The binder covers a broad face of the target's beta strands, rich in valine, leucine and methionine, along with a neighbouring stretch where tyrosine and tryptophan sit among aspartates. The target is a DUF5666 domain-containing protein from Skermanella, and the binder is a three-helix miniprotein of 94 residues.

Target: MSKRLGLASSRIAVGLTLAVAAGTAAAQTTTMTTKADQPVTVQGEISGIEANHLTVKTRDGETRLTLASDARILSLTKSNAEAVASDSFIGAAGTSEKEEMIKAKVVVIYPKGSSGVSDDYLTWDMSSDSKMRNGTVQSIENGPDGRVIGLKYPQGGATVIIPSSASVMAAAPADRKTLKKGDHIFVPSADKADDGSLSTDMVAVGADGFDPQLQ

Starting binder: MSKLDEDDLVTMKEIKKIRKNIEKDIKKAKKEGNKKLVKGLKQMKKNLDQMVKNAGLPSSGDGDEDKRKVGISKYDYYPIIFIQAFFIAYFYSN

Structure prediction before any mutation:
């Protein structure tokens, strides 16, 4: 039984769904992960762009990723609590010290005009002390531990405290032409073909060196 | 342990809770007729199950299945789950 051995073991177990498939002749000697259409996660830095192909430098080496002709790009930029405005739609995830109060570790400010459908979703308790909520900003105050946001969503409301240590990002749709070498990308579910090649119709990209992997 | 404390590992209870959340949202998306969101959430559930399977269950052997540790650091788990959830909310809600 594999103990949690080291980051490489854990990350390769998660990233076994991995981009490595692209570089390795090896041998998928095959376990139940040998099905050709198993999704794989790709994350890393763009090291090359050729037409609709990206070369991505990942922890396990370089891999090649093909963007579908209809691929949608979501650009993530570093932001801060001051960018959260009245009527913003945001997602917040973090620790919960009191009922329906979240001390955020991550905040995503959704694109303007995002629908309220997602505020019905992702109302999750992740563990006994962590929560995720999507909602519309109803109030903004400053408090001793950071900016204090009142959120509203169909199931109720929550208070989100955004401390200065929180990772805040703003999301916007982007054209694939804005992708460039050096950008950090995250692809949660690339399709793997029988020949090991990877493709996707969804890419999140951290613009201007922003790494959307949470800290 | 060399790089990760056992206290940093996700428990089966936590995995089940996330799985239940995904299943609840799948049911809601089906009721609303949002087929793309259903597909996205089902993919997320499959990815979660595959993560658990690949990580394995270190043998704690205590008979309390909910307290069993999964070979996944909560620091790895958190970014994957949250970023996927935000993508699905954006890409498949609109």
């Amino acid at each position: 039984m594999s103990k949690r051995l080291g980051l490489a073991s854990s990350r390769i177990a998660v990233g076994l769904t991995l981009a490595v498939a692209a570089g390795t002749a090896a041998a998928q000697t095959t376990t139940m992960t040998t099905k050709a259409d198993q999704p794989v996660t790709v994350q890393g830095e763009i090291s090359g762009i050729e037409a609709n192909h990206l070369t991505v430098k990942t922890r396990d080496g370089e891999t090649r990723l093909t963007l579908a002709s209809d691929a949608r790009i979501l650009s993530l930029t570093k932001s801060n609590a001051e960018a959260v405005a009245s009527d913003s739609f945001i997602g917040a995830a973090g620790t919960s010290e009191k009922e329906e109060m979240i001390k955020a570790k991550v905040v995503v400010i959704y694109p303007k005009g995002s629908s309220g459908v997602s505020d019905d979703y992702l109302t999750w308790d992740m563990s006994s002390d962590s929560k995720m909520r999507n909602g519309t900003v109803q109030s903004i105050e400053n408090g001793p531990d950071g900016r204090v946001i009142g959120l509203k969503y169909p199931q109720g409301g929550a208070t989100v405290i955004i401390p200065s240590s929180a990772s805040v990002m703003a999301a916007a749709p982007a054209d694939r032409k804005t992708l460039k070498k050096g950008d950090h990308i995250f692809v949660p579910s690339a399709d793997k073909a029988d020949d090991g090649s990877l493709s996707t119709d969804m890419v999140a990209v951290g613009a201007d060196g922003f790494d959307p992997q949470l800290q | 342990m060399s790089k990760l404390d056992e206290d940093d590992l996700v428990t089966m209870k936590e995995i089940k809770k996330i799985r239940k959340n995904i299943e609840k949202d799948i049911k809601k998306a089906k009721k609303e007729g949002n087929k793309k969101l259903v597909k996205g959430l089902k993919q997320m559930k499959k990815n979660l199950d595959q993560m658990v399977k690949n990580a394995g269950l270190p043998s704690s052997g205590d008979g309390d299945e909910d307290k069993r540790k999964v070979g996944i650091s909560k620091y790895d788990y958190y970014p994957i789950i949250f970023i996927q959830a935000f993508f699905i909310a954006y890409f498949y809600s609109n």

All structures and binding effects here are computed, and none has been measured. At the start, binder helix 1 lies along target Tyr121 and Trp124, helix 2 also touches both, and helix 3 spreads across the strands. Three-letter names refer to the target unless marked as the binder's.

What happens if we change asparagine 21 to histidine, leucine 37 to threonine, glutamine 84 to isoleucine and serine 93 to tyrosine? Position 21 touches Trp124 and Asp125, 37 touches Tyr121, 84 grazes Phe186, and 93 meets Val117 and Ser118.

Predicted affinity is lower than at the start. The histidine and threonine keep the old contacts, but the binder shifts, and helix 3 loses some packing against Met126 and Phe186. No single mutation can be blamed.

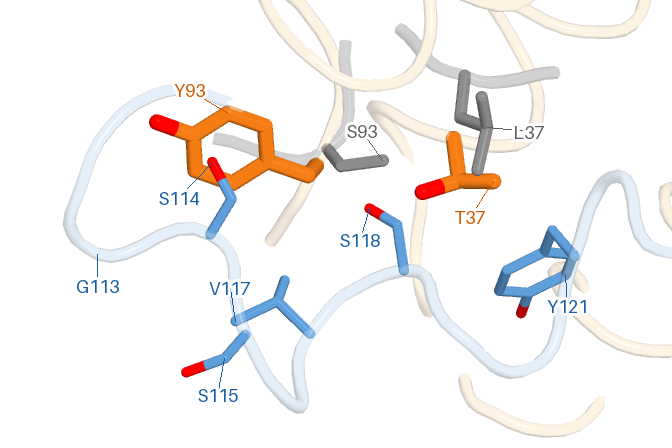
Serine 93 to tyrosine and leucine 37 to threonine near Val117, Ser118 and Tyr121, with old side chains gray, new ones orange and target residues blue. These views use one predicted model apiece and draw its polar contacts as dashes; only those that persist from model to model count as bonds in the text.

How about aspartate 25 to tyrosine, glutamine 50 to histidine, aspartate 76 to tryptophan and phenylalanine 91 to aspartate? Binder Asp25 hydrogen-bonds to Trp124 and the Leu122 backbone, and binder Phe91 rests against Arg72, Leu74 and Met202. The other two make little contact.

This mutant is expected to be a weaker binder. It docks differently, and the new aspartate forms a salt bridge with Arg72, which probably cannot repay the lost packing and hydrogen bonds.

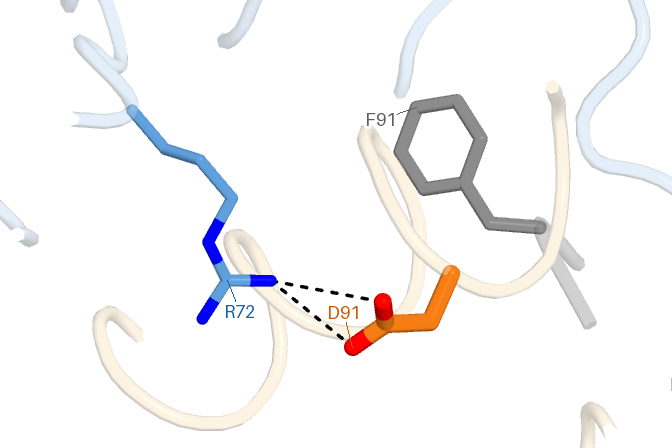
Phenylalanine 91 to aspartate beside Arg72, with the old binder laid onto the new pose.

What if we pair glutamate 14 to leucine, in helix 1 beside Ser127, with phenylalanine 91 to threonine, at that same Leu74 patch?

The mutant is far less likely to bind, by the model, which cannot place it reliably. Losing the large ring is a plausible cause, though the two mutations are not separated.

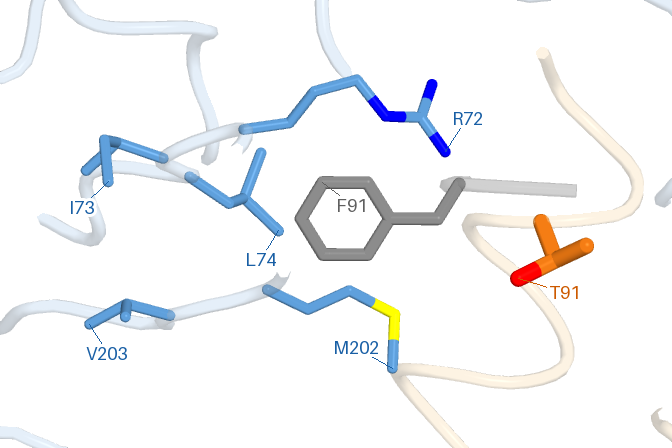
Phenylalanine 91 to threonine near Arg72, Leu74 and Met202, with the mutant laid onto the earlier pose.

What does asparagine 21 to lysine do alone? The asparagine lies against Trp124 and hydrogen-bonds to the Asp125 backbone.

It is predicted to impair binding. The lysine bonds to the Asp120 backbone instead, and binder Asp25 loses its bond to Leu122. The longer side chain seems to pull helix 1 out of position.

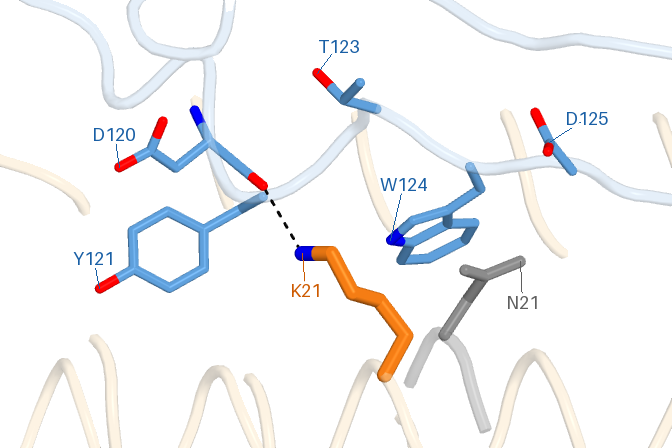
Asparagine 21 to lysine among Asp120, Trp124 and Asp125.

What follows from glutamate 32 to aspartate, tyrosine 78 to phenylalanine, proline 79 to threonine and phenylalanine 87 to tyrosine? Position 32 bonds to Tyr121 near the like-charged Asp120, 78 and 79 scarcely engage, and 87 contacts Leu74, Phe186 and Ala204.

Predicted affinity is higher, and this mutant becomes the running best. Position 32 escapes the nearby negative charge, 78 reaches Met126, 79 bonds to the Leu214 backbone, and 87 bonds to the backbones of Arg72 and Asp201. Any of these could contribute.

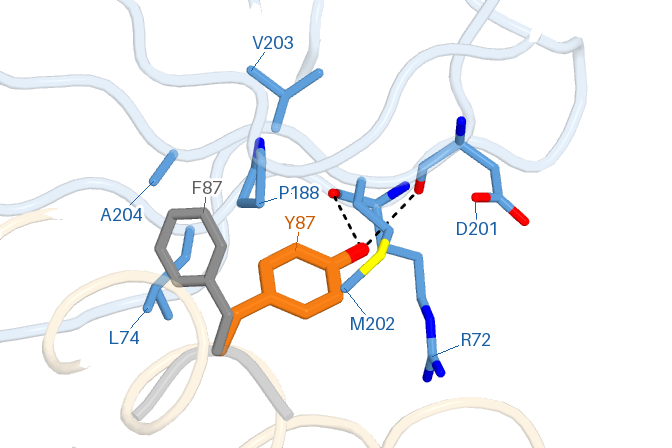
Phenylalanine 87 to tyrosine among Arg72, Leu74, Asp201 and Met202.

Does lysine 28 to glutamine matter? This helix 1 residue leans on Tyr121 and bonds to it through its own backbone.

Predicted affinity is about the same, so the lysine stays. Glutamine keeps both contacts, which apparently need no positive charge.

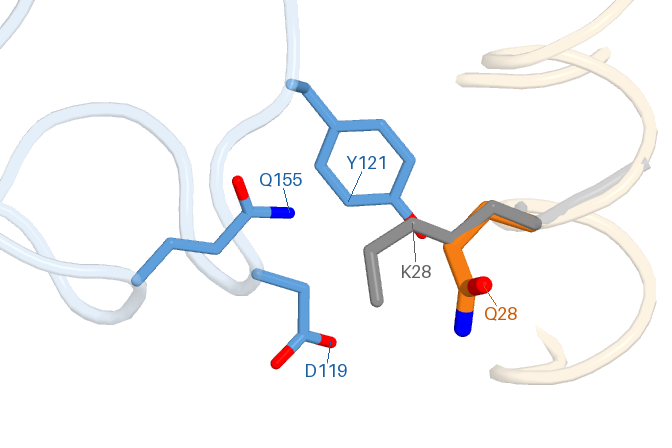
Lysine 28 to glutamine near Asp119 and Tyr121.

And tyrosine 75 to glutamate, replacing a helix 3 ring that touches Gln215?

The mutant is expected to be a stronger binder and is carried forward. The glutamate has no lasting contact, but the binder shifts, bringing its Phe78 against Ser127 and Ser130 and its Ile81 against Trp124. The benefit appears to be indirect.

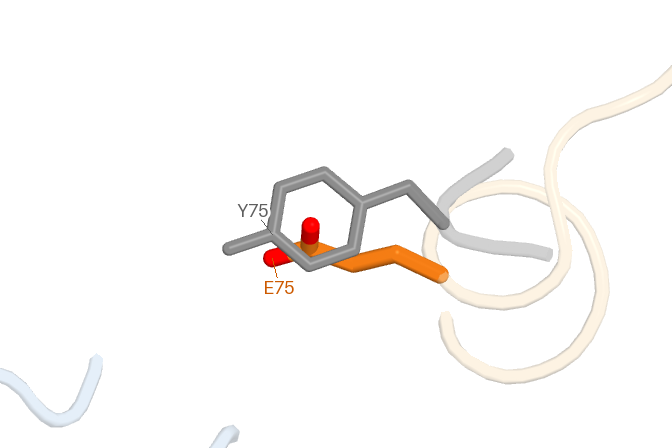
Tyrosine 75 to glutamate, with the old binder laid onto the new pose and no target residue close enough to draw.

What would you expect from tyrosine 90 to isoleucine, near the end of helix 3, where the ring covers Leu74 and Pro111?

Binding is predicted to be essentially unchanged, and the tyrosine is kept. Isoleucine touches Arg72 instead, and new contacts from helices 1 and 2 may offset those lost along helix 3.

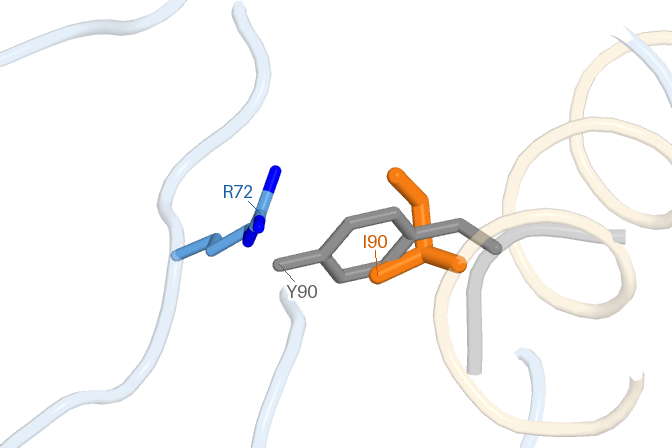
Tyrosine 90 to isoleucine beside Arg72, with the old binder laid onto the new pose.

Where do aspartate 32 to glutamate and lysine 36 to tyrosine take us? The aspartate bonds to Tyr121, while the helix 2 lysine has no regular partner.

This mutant is more likely to bind, by the model, and becomes the running best. The restored glutamate adds packing against Tyr121, and the tyrosine just brushes Met202. Helix 3 gains contacts with Met169, Leu122 and Val117, so better overall seating may be the reason.

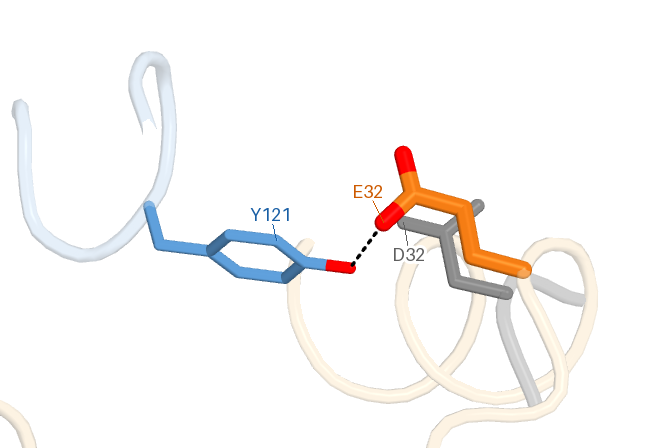
Aspartate 32 to glutamate beside Tyr121.

What about phenylalanine 82 to leucine with alanine 89 to leucine? The ring sits among Gly91 to Ala93, Val106 to Val108, and Met132, while the alanine shares a backbone hydrogen bond with Val117.

Predicted affinity is lower. Position 82 keeps its neighbours, and 89 trades its bond for packing against Val117, Leu122 and Asn134. Leucine may fill the site at 82 less fully than a flat ring.

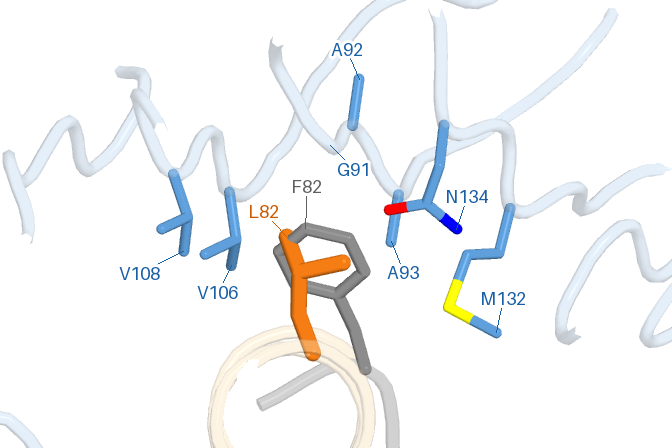
Phenylalanine 82 to leucine among Ala93, Val106, Val108 and Met132.

How do lysine 39 to phenylalanine, glutamate 75 to aspartate, tyrosine 90 to tryptophan and phenylalanine 91 to glutamate fare together? The first two positions hardly meet the target, while 90 and 91 both cover Leu74 and bond to Arg72 through their backbones.

The mutant is expected to be a much weaker binder, with no dependable docking to inspect. A charge on the greasy patch under 91 is a reasonable suspect, in line with the earlier polar replacements there.

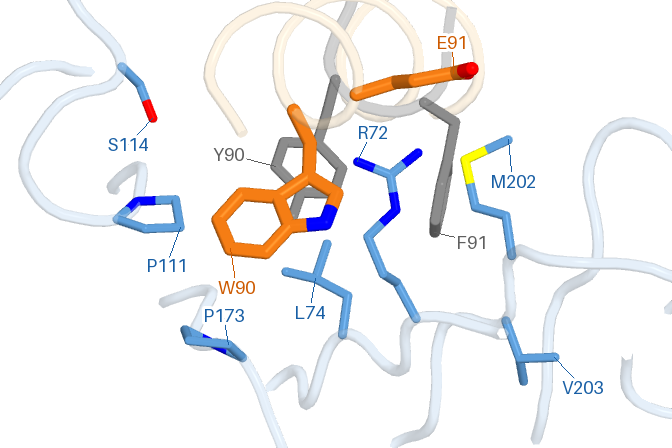
Tyrosine 90 to tryptophan and phenylalanine 91 to glutamate near Arg72, Leu74, Pro111 and Met202.

What comes of lysine 28 to leucine, glutamate 75 to leucine, isoleucine 80 to lysine and tyrosine 87 to asparagine? Position 28 touches Tyr121, and 75 and 80 are peripheral. The tyrosine now contacts Leu74, Leu76, Phe186 and Ala204 and bonds to the Pro212 backbone.

Together they are predicted to impair binding. The new lysine reaches Gln215, but the asparagine retains only Phe186. Emptying that hydrophobic site probably costs something, although it is not tested alone.

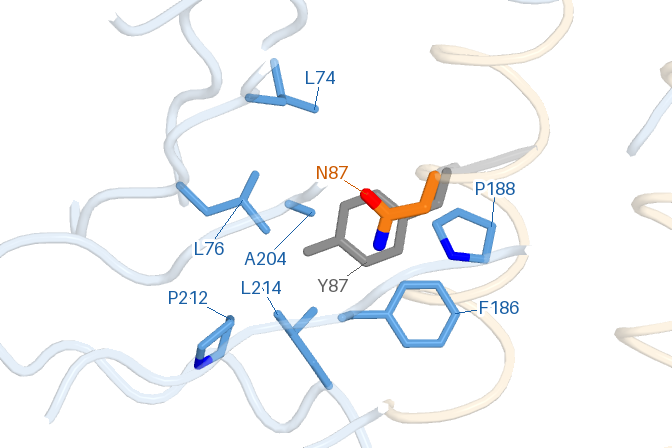
Tyrosine 87 to asparagine among Leu74, Leu76, Phe186 and Pro212.

Suppose we change asparagine 47 to threonine and alanine 85 to glutamine? The first bonds to Thr41 from helix 2, and the second nestles against Leu122 and Met132.

By the model, this mutant is less likely to bind. Glutamine keeps the packing and adds a bond to Asn134, but threonine loses the bond to Thr41. Either that loss or crowding at 85 could be responsible.

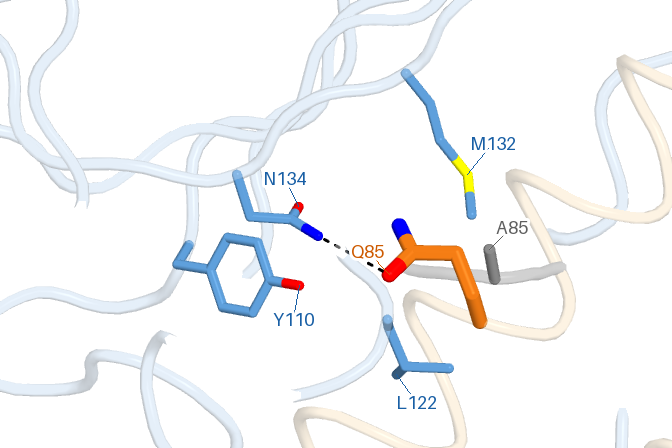
Alanine 85 to glutamine near Leu122, Met132 and Asn134.

What if methionine 44 to phenylalanine accompanies tyrosine 90 to isoleucine? The helix 2 methionine touches Trp124, and the tyrosine meets Arg72, Leu74 and Pro111.

Predicted affinity is far lower. Both new residues still make contact, but hydrogen bonds from 90 to Arg72 and from 21 to Asp125 disappear. Since the isoleucine was tolerated before, suspicion falls on the rigid ring at 44, though the running best has changed in between.

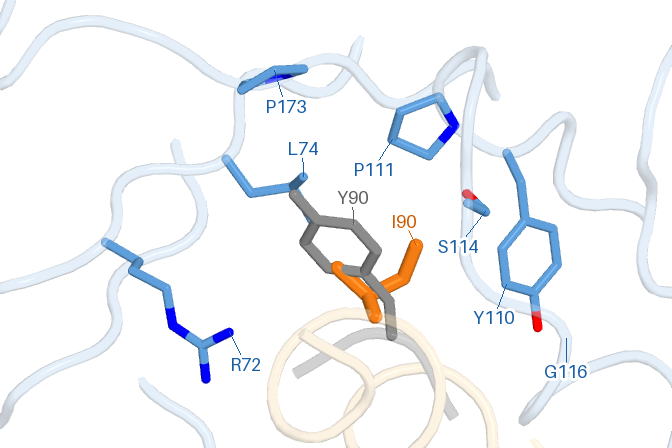
Tyrosine 90 to isoleucine near Leu74, Tyr110 and Pro111.

What does phenylalanine 82 to leucine do by itself, in its site between Ala93, Val108 and Met132?

It is predicted to impair binding severely. Leucine loses Val107, and the binder shifts, giving up contacts with Val117, Met126 and Ser127. The ring seems to anchor helix 3, and the earlier, milder drop suggests that leucine at 89 partly compensates for its loss.

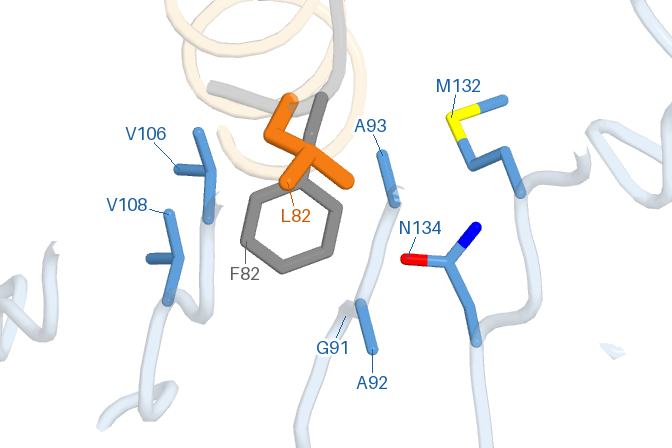
Phenylalanine 82 to leucine near Ala93, Val108 and Met132, with the old binder laid onto the new pose.

How about reverting tyrosine 36 to lysine, where the ring lightly touches Met202?

A weaker binder is expected. The lysine finds no stable partner, and helix 3 loses contacts with Met126, Val107 and Leu122. This supports a role for the tyrosine in the earlier gain, though its own slight contact does not explain why.

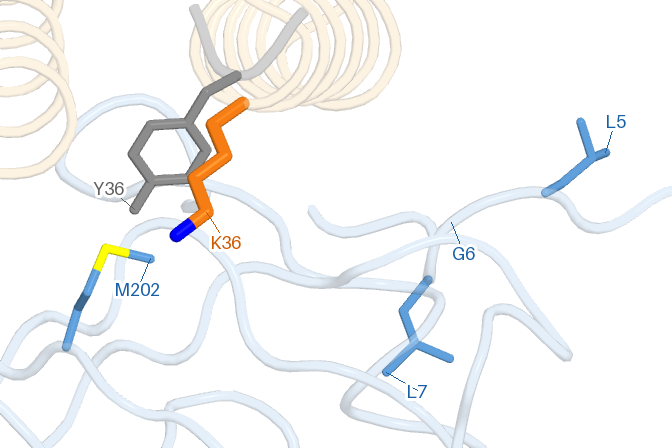
Tyrosine 36 to lysine near Leu5, Leu7 and Met202.

What happens with aspartate 25 to leucine? The aspartate rests on Tyr121 and hydrogen-bonds to Trp124 and the Leu122 backbone.

The mutant is much less likely to bind, by the model. Leucine touches both aromatic rings but makes neither bond, and the binder shifts. Those directional bonds probably hold helix 1 in place in a way that greasy contact cannot.

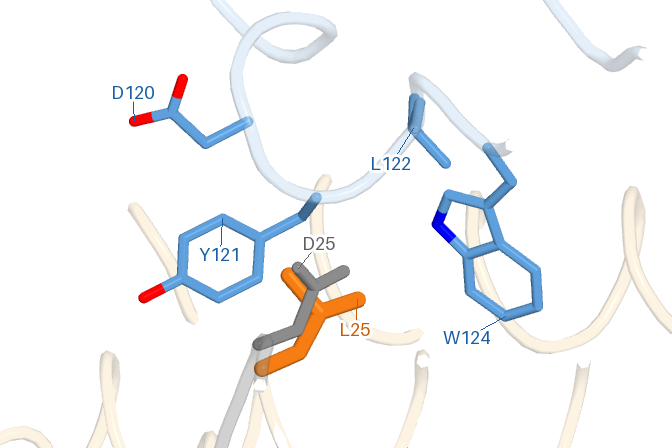
Aspartate 25 to leucine among Tyr121, Leu122 and Trp124.

And phenylalanine 86 to isoleucine with tyrosine 87 to phenylalanine? The first ring contacts Leu74, Val108, Tyr110 and Ala171, while the second lies by Leu76 and Phe186 and bonds to Pro212.

Predicted affinity is much lower. Isoleucine no longer reaches Ala171, and the ring at 87, lacking its hydroxyl, loses the bond and moves toward Met202. Either change could unseat helix 3.

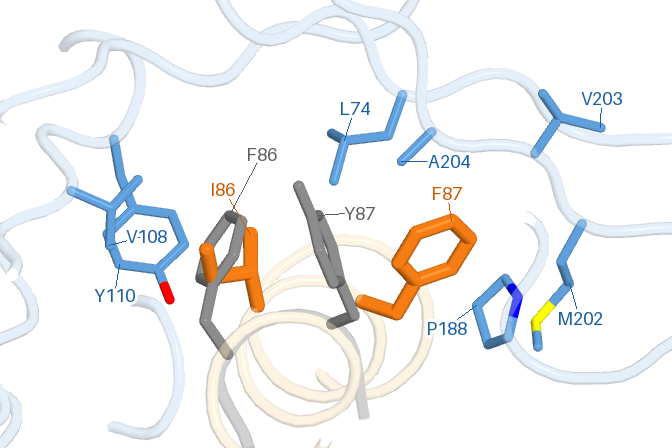
Phenylalanine 86 to isoleucine and tyrosine 87 to phenylalanine near Leu74, Val108, Tyr110 and Met202.

The best design overall carries lysine 36 to tyrosine, tyrosine 75 to glutamate, tyrosine 78 to phenylalanine, proline 79 to threonine and phenylalanine 87 to tyrosine. Its interface is modelled with confidence, and its predicted affinity is far higher than at the start.

Final binder: MSKLDEDDLVTMKEIKKIRKNIEKDIKKAKKEGNKYLVKGLKQMKKNLDQMVKNAGLPSSGDGDEDKRKVGISKEDYFTIIFIQAFYIAYFYSN

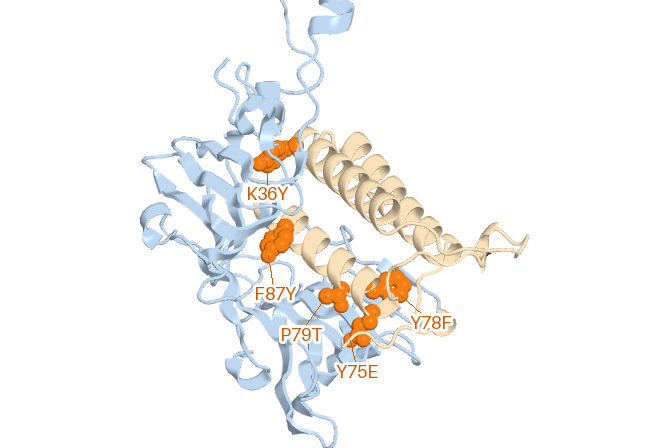
The final complex, with the target pale blue, the binder pale orange and side chains that differ from the start as orange spheres.

What, then, does this target want? The predictions favor an aromatic helix 3 across its hydrophobic strands. The evidence is clearest for binder Phe82, while combined mutations point to binder Phe86, Phe91 and Tyr87, whose hydroxyl can reach the target backbone. Along target Tyr121 to Asp125, they favor short hydrogen-bonding side chains, binder Asn21 and Asp25, and probably a flexible methionine at 44.

At the edges, the predictions prefer tyrosine at 36 and glutamate at 75, and tolerate glutamine at 28. They argue against shrinking the central rings, placing polar side chains at 91, putting lysine at 21, or trading the hydrogen bonds at 25 for hydrophobic bulk.